# Side-chain replacements in a minibinder against a glutamine amidotransferase domain protein

The target is a glutamine amidotransferase domain-containing protein from Bacteroidota.

Target sequence: MVTIINFGSKKTPLIASVVASCGKENRIVNWDDCIDDDLKSATKLIFSGSPTMFTQADLDPYISKFSFIKNGQIPVLAICFGHQLMGILHGATIFRGEEVRTENKIRVLKKDTLFDGLFPTCEMKEDHTEGISLPAGFIHLATSASYTNEAMRHPTLPLWGVQFHPEVSGSNGEKLIGNFLR

Starting minibinder sequence: QTMRELIEEAKDYNDAELDVFMEDFYEVVEQLGDEADDRMMIAAYDGIEALQKGDEDELERIMEKYRPQ

Predicted complex (target, then binder):
């Protein structure tokens, strides 16, 4: 069971569609309704985006509820807002950047399994105004001309974050989500 | 060997040739170990872009920022 944690993105149903197209059972759980039993039934987690701005929100509910991913028991792919939350949980800094609402060339820096078949560059859709620094010790997987931390991975745990939206990036995004689901 | 010397051949490459070049360049970075491979990859991506645009000032800035020795 792939459990999709919904942080409020209108794109969250498209995450579910991609997961289903990969032949995986999935369900969507709203982040504020998420309980321990939701996690115990999950083999993998995907964190959605959100219209919520971290520079304008109280972080404590998110930190309190999702610090458990640092235990590394469940693989996580964190998308956009989720990527930023993963960064915050590991000591990274949120900052307001330029608005990015377009397709962007992602420059892959390492042949991580998440990017299998996507090296050296791939086009992905972006939709963000905030950025996240690379947490200390995280592996920097990708960059772009306009933004540094396009993708990252925990050095030892199965935790990946991407700033772009694979769920609306066509075959490139489907490939990336499929790579995570293997 | 300087980063500029390593990427000079890519000046006139099309997208497919650049993909092959970056595959080969990555193998070189891998053989050197982990300590600076994301910095080398970033410098290569930025340096090739500057080189292809003929932006010598940007290329010089990139090469000065990255010094392997």
């Amino acid at each position: 069971m792939v459990t999709i944690i919904n942080f409020g993105s209108k794109k969250t149903p498209l995450i579910a569609s991609v997961v289903a197209s990969c032949g995986k059972e999935n369900r969507i759980v709203n982040w504020d309704d998420c309980i321990d039993d939701d996690l115990k039934s999950a083999t993998k987690l995907i964190f959605s985006g959100s219209p919520t701005m971290f520079t304008q929100a109280d972080l404590d509910p998110y930190i309190s509820k999702f610090s458990f991913i640092k235990n590394g028991q469940i693989p996580v792919l964190a998308i956009c807002f989720g990527h930023q939350l993963m960064g915050i949980l590991h000591g990274a800094t949120i900052f307001r950047g330029e608005e990015v609402r377009t397709e962007n060339k992602i420059r892959v820096l390492k042949k991580d399994t998440l990017f299998d078949g996507l090296f050296p560059t791939c086009e992905m859709k972006e939709d963000h105004t905030e950025g996240i620094s690379l947490p200390a010790g995280f592996i920097h997987l990708a960059t772009s001309a306009s933004y540094t931390n396009e993708a990252m991975r925990h050095p030892t745990l199965p935790l990946w974050g991407v700033q772009f939206h694979p769920e609306v990036s066509g075959s490139n995004g489907e490939k990336l989500i499929g790579n995570f689901l293997r | 060997q300087t980063m500029r010397e390593l990427i000079e051949e890519a000046k006139d490459y099309n997208d497919a040739e650049l993909d092959v070049f970056m595959e080969d360049f990555y193998e070189v970075v891998e053989q050197l170990g982990d300590e600076a491979d994301d910095r080398m990859m970033i410098a290569a991506y930025d340096g090739i872009e500057a080189l292809q645009k003929g932006d010598e000032d940007e290329l010089e800035r990139i090469m000065e920022k990255y010094r392997p020795q």

All structures and effects on binding described here are computed, and none has been tested by experiment.

1. The binder receives the replacements Glu23Ile and Ile42Thr. Glu23, on helix 2, forms a salt bridge with target Lys111 and lies against target Phe119, while Ile42, on helix 3, rests on target Leu109. The pair is predicted to destabilize the complex greatly, and no reliable binding arrangement emerges. Removing a charge partner and shrinking a hydrophobic contact may both contribute.

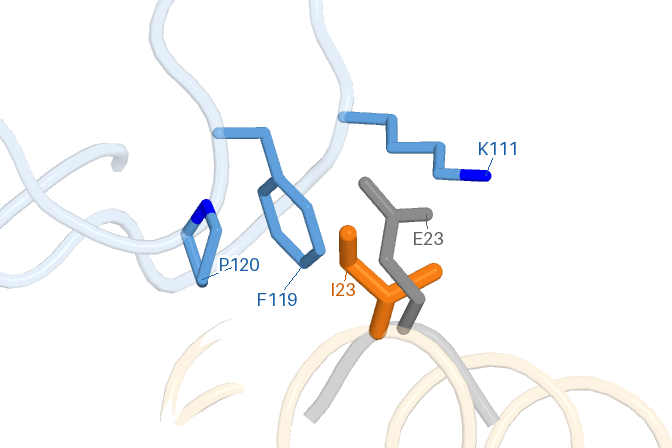
Glu23Ile beside target Lys111, Phe119 and Pro120, with the old side chain gray, the new one orange and target residues blue. The close-ups each come from a single predicted structure, whose polar contacts are dashed; some don't hold up in repeat predictions, and the text doesn't count them.

2. Asp19Asn and Met22Val alter helix 2 residues that both lean on target Pro120. This variant is predicted to destabilize the complex. Both new side chains still meet Pro120, and Val22 adds target Phe119, but binder Met41 loses its own contact with that ring. The gain in packing may thus be offset nearby.

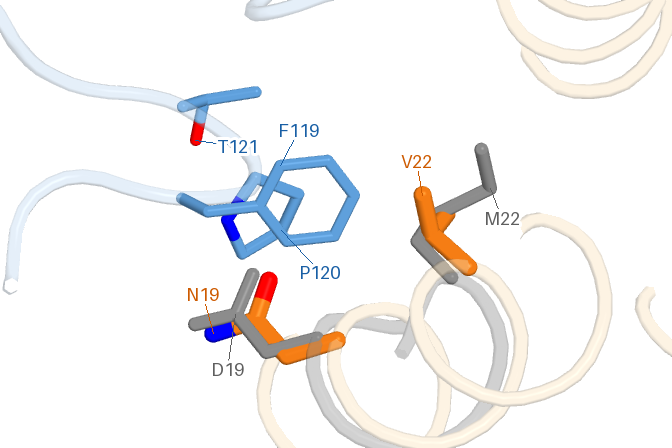
Met22Val and Asp19Asn near target Phe119, Pro120 and Thr121.

3. Glu23Ser, Tyr26Pro and Glu49Val come next. Glu23 pairs with target Lys111 and Glu49 with target Arg107; Tyr26 lies against target Lys110, Lys111 and Phe119 and hydrogen-bonds to the Lys111 backbone. Together they are predicted to destabilize the complex. Ser23 touches target Pro120, Pro26 keeps only Phe119, and Val49 just grazes Arg107. A new hydrogen bond from binder Asp19 to target Thr121 apparently cannot make up for the lost interactions, and proline may also strain helix 2.

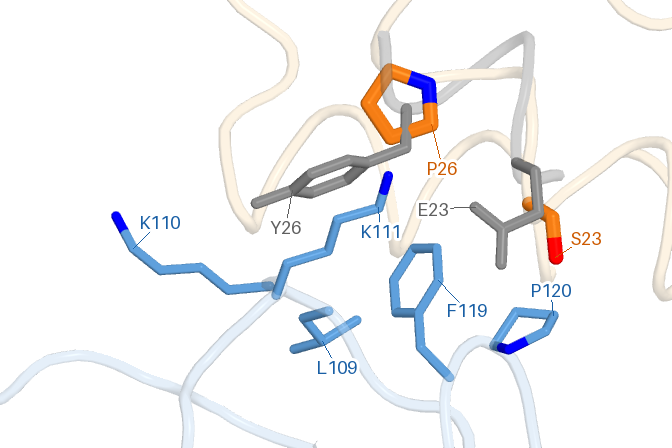
Tyr26Pro and Glu23Ser with target Lys110, Lys111, Phe119 and Pro120.

4. Tyr45Gly, Asp46Tyr and Glu49Gln all fall on helix 3. Tyr45 covers target Arg107, Val108 and Leu109 and hydrogen-bonds to the backbone of target Val108 and Pro120, while both acids pair with Arg107. The combination is predicted to destabilize the complex severely. No dependable pose is found, probably because the ring and the arginine's charge partners disappear together.

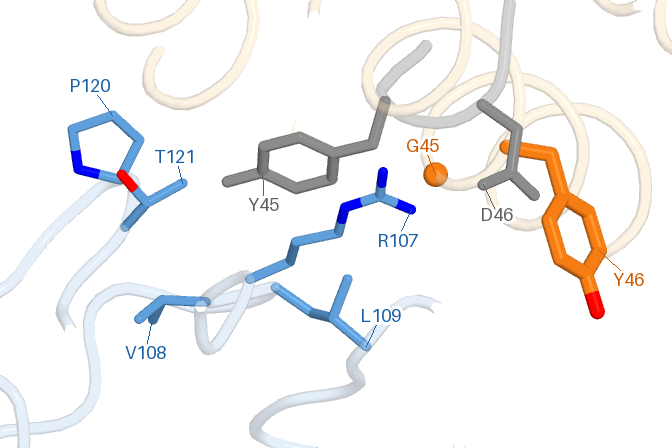
Tyr45Gly and Asp46Tyr, overlaid on the earlier pose, near target Arg107, Val108, Leu109 and Pro120.

5. Ala36Glu and Asp37Gln, at helix 3 positions with no persistent target contact, accompany Tyr45Phe, which removes the hydroxyl from the ring lying over target Arg107, Val108 and Leu109. Predicted stability is essentially unchanged, and the starting design remains the running best. Phe45 lacks the backbone hydrogen bonds but contacts target Arg107, Leu109, Pro120 and Thr121. Glu36 stays clear, Gln37 meets target Lys110, and binder Met41 loses Leu109. The ring may matter more than its hydroxyl, although Gln37 could be masking a cost.

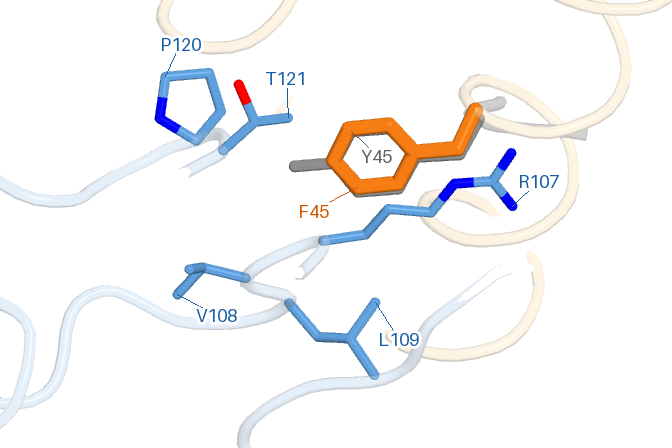
Tyr45Phe among target Arg107, Val108, Leu109, Pro120 and Thr121.

6. Glu23Asp shortens the partner of target Lys111, Tyr26Trp enlarges the ring against target Lys110, Lys111 and Phe119, and Tyr45Leu removes the ring over target Arg107, Val108 and Leu109. These replacements are predicted to destabilize the complex sharply, leaving its geometry uncertain. Each keeps a broad chemical character, which suggests that reach and shape also matter.

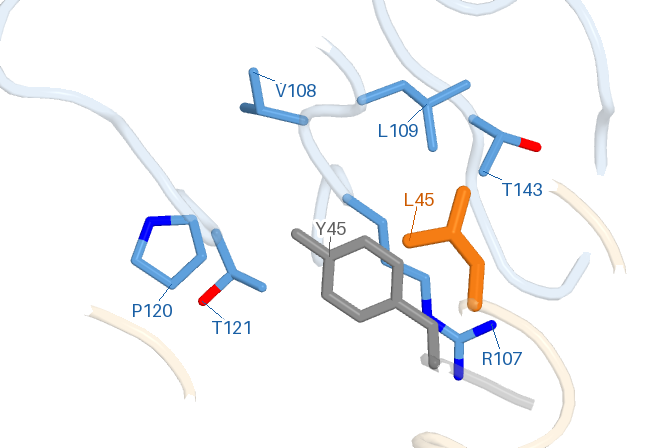
Tyr45Leu, overlaid on the earlier pose, near target Arg107, Val108, Leu109 and Pro120.

7. Met22Phe, Ile42Asn and Glu49Asp change residues that contact target Pro120, Leu109 and Arg107, respectively. The variant is predicted to destabilize the complex greatly and yields no trustworthy pose. Polar asparagine is a poor chemical match for leucine, and phenylalanine may crowd the proline, but their effects cannot be separated.

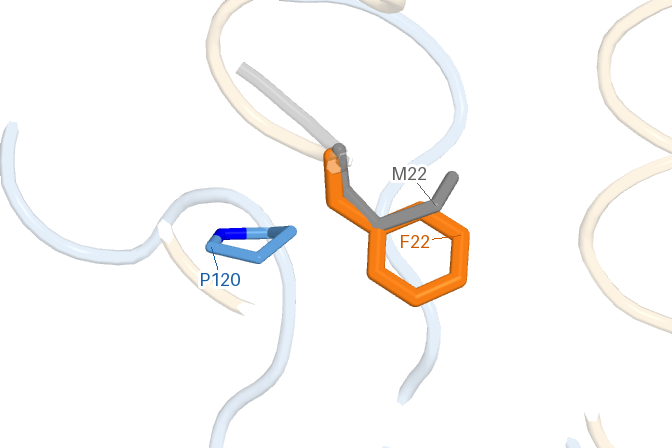
Met22Phe, overlaid on the earlier pose, beside target Pro120.

8. Asp19Gly removes a side chain resting on target Pro120, and Met41Gln alters a helix 3 residue that spans target Leu109 and Phe119. A large predicted destabilization follows, with no well-defined binding mode. Glutamine resembles methionine in length but brings an amide to a hydrophobic patch, and glycine may loosen helix 2.

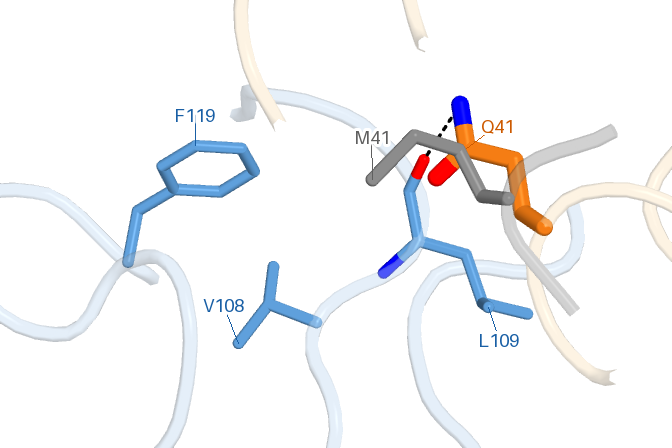
Met41Gln near target Val108, Leu109 and Phe119.

9. Asp38Asn neutralizes a helix 3 residue that only brushes target Leu109, Lys110 and His140, while Ile42Val trims the side chain on Leu109. The pair is predicted to destabilize the complex strongly, and the binder cannot be placed with confidence. Valine may cover the leucine less well, but the known contacts hardly explain so large an effect.

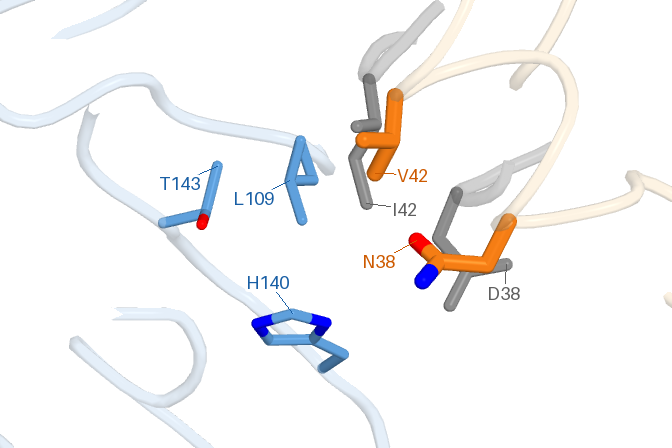
Asp38Asn and Ile42Val, overlaid on the earlier pose, near target Leu109, His140 and Thr143.

10. Asp19Trp, Tyr26Glu and Glu27Val lie along helix 2. Asp19 touches target Pro120, Tyr26 lies against target Lys110, Lys111 and Phe119, and Glu27 only skims Lys111. The set is predicted to destabilize the complex severely, with no credible pose. Glutamate might complement the lysines, but it cannot supply tyrosine's flat packing surface, and tryptophan may be too bulky.

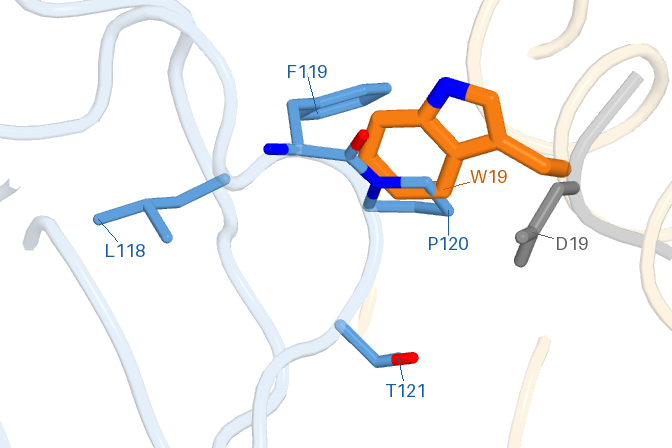
Asp19Trp, overlaid on the earlier pose, near target Phe119, Pro120 and Thr121.

11. Met22Ile is combined with Ala36Glu and Asp38Ala. Met22 contacts target Pro120, Ala36 has no steady partner, and Asp38 brushes target Leu109, Lys110 and His140. This variant is predicted to stabilize the complex and becomes the running best. Ile22 meets both Pro120 and target Phe119, Glu36 makes no lasting contact, and Ala38 lightly touches Leu109 and His140. Better hydrophobic packing may help, as may removing a charge beside Leu109. However, Val22 reaches the same partners in variant 2, so those contacts alone do not explain the gain.

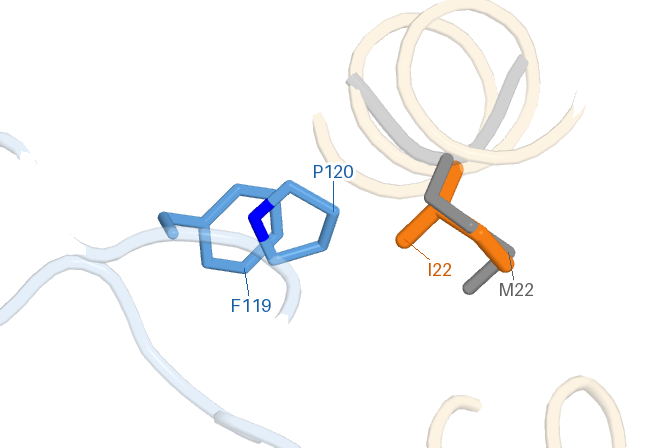
Met22Ile beside target Phe119 and Pro120.

12. In the running best, Asp37 now forms a salt bridge with target Lys110. Asp37Gln is introduced with Leu59Phe, at a helix 4 position with no steady target contact. The pair is predicted to stabilize the complex, and both replacements are carried forward. Gln37 hydrogen-bonds to the backbone of target Leu109, which may position the binder more precisely than pairing with a flexible lysine. Phe59 gains no contact but could act through the binder's fold.

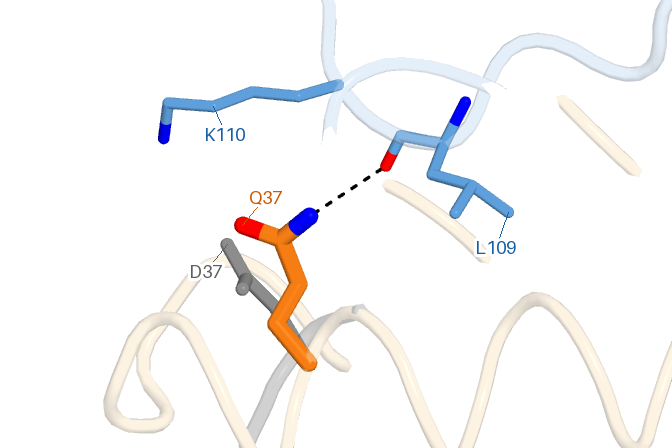
Asp37Gln near target Leu109 and Lys110.

13. Gln1Arg changes the binder's first residue, which has no regular target partner, and Ile42Met changes the side chain on target Leu109. Predicted stability is about the same, so neither is kept. Arg1 remains unengaged, while Met42 contacts both Leu109 and target His140. The flexible hydrophobic chain seems to fit, though its extra reach brings no clear benefit.

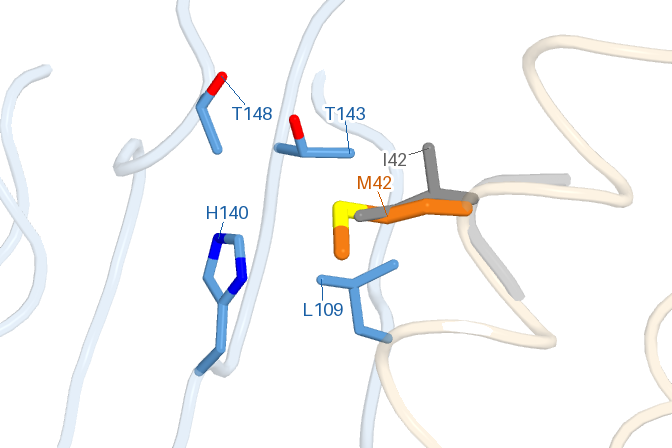
Ile42Met near target Leu109, His140 and Thr143.

14. Gln37Phe and Ile42Phe put aromatic rings where the binder hydrogen-bonds to the backbone of target Leu109 and rests on its side chain, respectively. They are predicted to destabilize the complex greatly, and no convincing pose results. The phenylalanine side chain cannot make glutamine's hydrogen bond, and the rigid rings may crowd this surface.

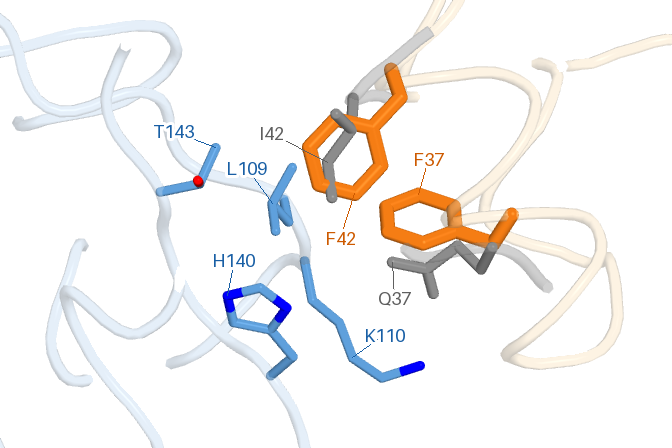
Ile42Phe and Gln37Phe near target Leu109, Lys110 and His140.

15. Asp19Ser, Ile42Ala and Glu49Ile replace the binder's contacts with target Pro120, Leu109 and Arg107, respectively. The predicted result is a large destabilization of the complex. Each new side chain only grazes its partner, and the salt bridge from position 49 is gone. The interface probably weakens at several points at once.

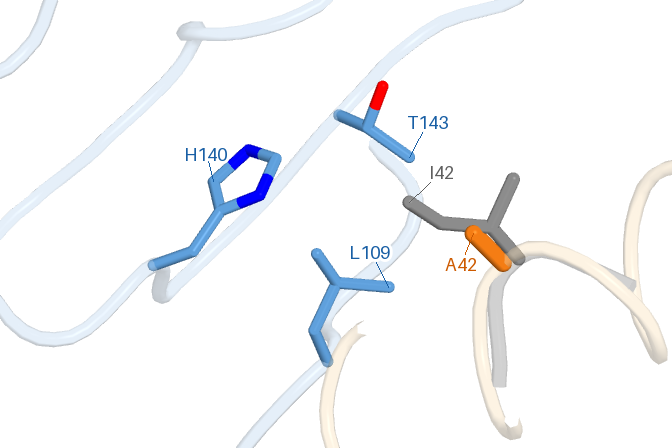
Ile42Ala near target Leu109, His140 and Thr143.

16. Glu30Lys, Ile42Met and Glu49Asp are made together. Glu30, on helix 2, has no persistent target contact, Ile42 rests on target Leu109, and Glu49 pairs with target Arg107. The combination is predicted to stabilize the complex and becomes the running best. Met42 again adds target His140, Asp49 preserves the salt bridge, and Lys30 finds no partner. Since Ile42Met gives no gain in variant 13, the shorter acid or the charge reversal may contribute, but the contacts do not show how.

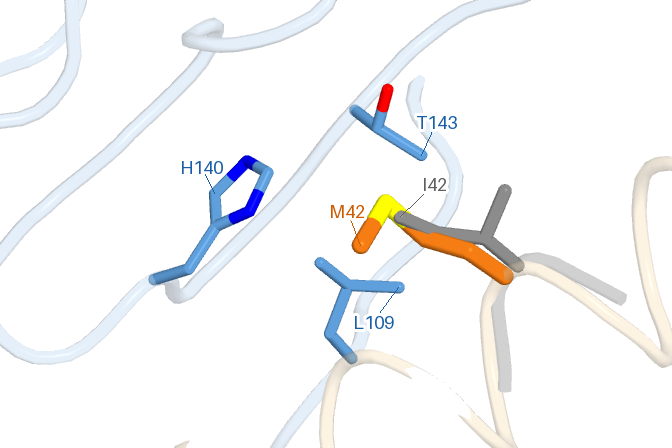
Ile42Met beside target Leu109, His140 and Thr143.

17. Glu23Ser, Asp34Gly and Ala38Phe are introduced. Glu23 contacts target Lys111 and Phe119; Asp34, on helix 3, pairs with target Lys110 and touches target Ile139; and Ala38 skims target Leu109 and His140. The variant is predicted to destabilize the complex greatly. The modeled binder moves to another surface, where Phe38 meets target Ser17, Val18, Ser21 and Glu174, Gly34 makes only glancing contacts, and Ser23 has no steady partner. Losing the salt bridges while adding bulk probably disfavors the original site.

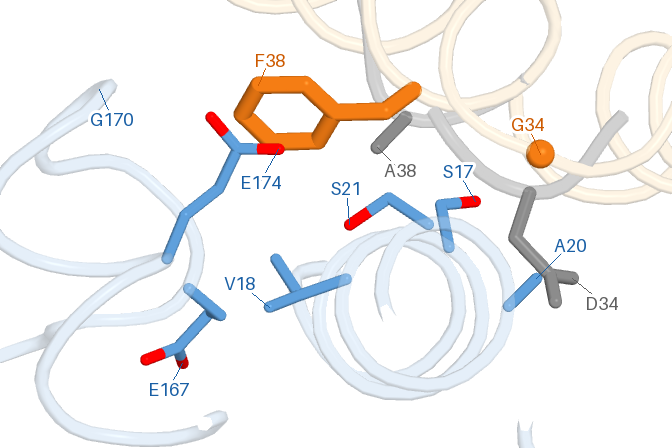
Ala38Phe and Asp34Gly, with the old binder overlaid on the new pose, near target Ser17, Val18, Ser21 and Glu174.

The best design overall is variant 16, which carries Met22Ile, Glu30Lys, Ala36Glu, Asp37Gln, Asp38Ala, Ile42Met, Glu49Asp and Leu59Phe. It is predicted to form a much more stable complex than the starting design, with a confidently modeled interface.

Final sequence: QTMRELIEEAKDYNDAELDVFIEDFYEVVKQLGDEEQARMMMAAYDGIDALQKGDEDEFERIMEKYRPQ

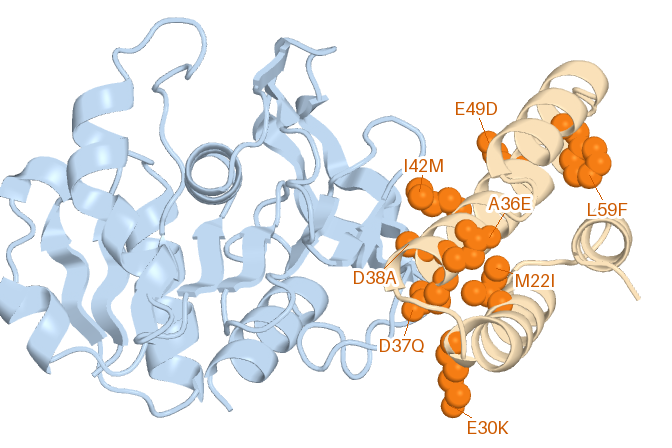
The final complex, with the target pale blue, the binder pale orange and side chains that differ from the start shown as orange spheres.

The predictions favor a binder whose helices 2 and 3 cover the hydrophobic patch of target Leu109, Phe119 and Pro120. Medium-sized nonpolar side chains suit it: Ile22, Met41, and methionine or isoleucine at binder position 42. Binder Tyr26 and an aromatic ring at 45 provide broad packing, while the tyrosines and Gln37 hydrogen-bond to the target backbone. Around this patch, binder acids match the target's positive charges: Glu23 and Glu27 with Lys111, Asp34 with Lys110, and Asp46 and Asp49 with Arg107. The favored designs also keep Asp19 against target Pro120 and a small alanine at binder position 38.

Because every variant combines replacements, the preferences at individual positions remain inferences. With that limit, the predictions argue against polar residues at binder positions 41 and 42, a smaller side chain at 42, and bulky rings at 19, 22, 37, 38 or 42. They also disfavor losing the rings at 26 and 45, placing glycine or proline in the contact helices, and removing the acids that face target Lys111 and Arg107.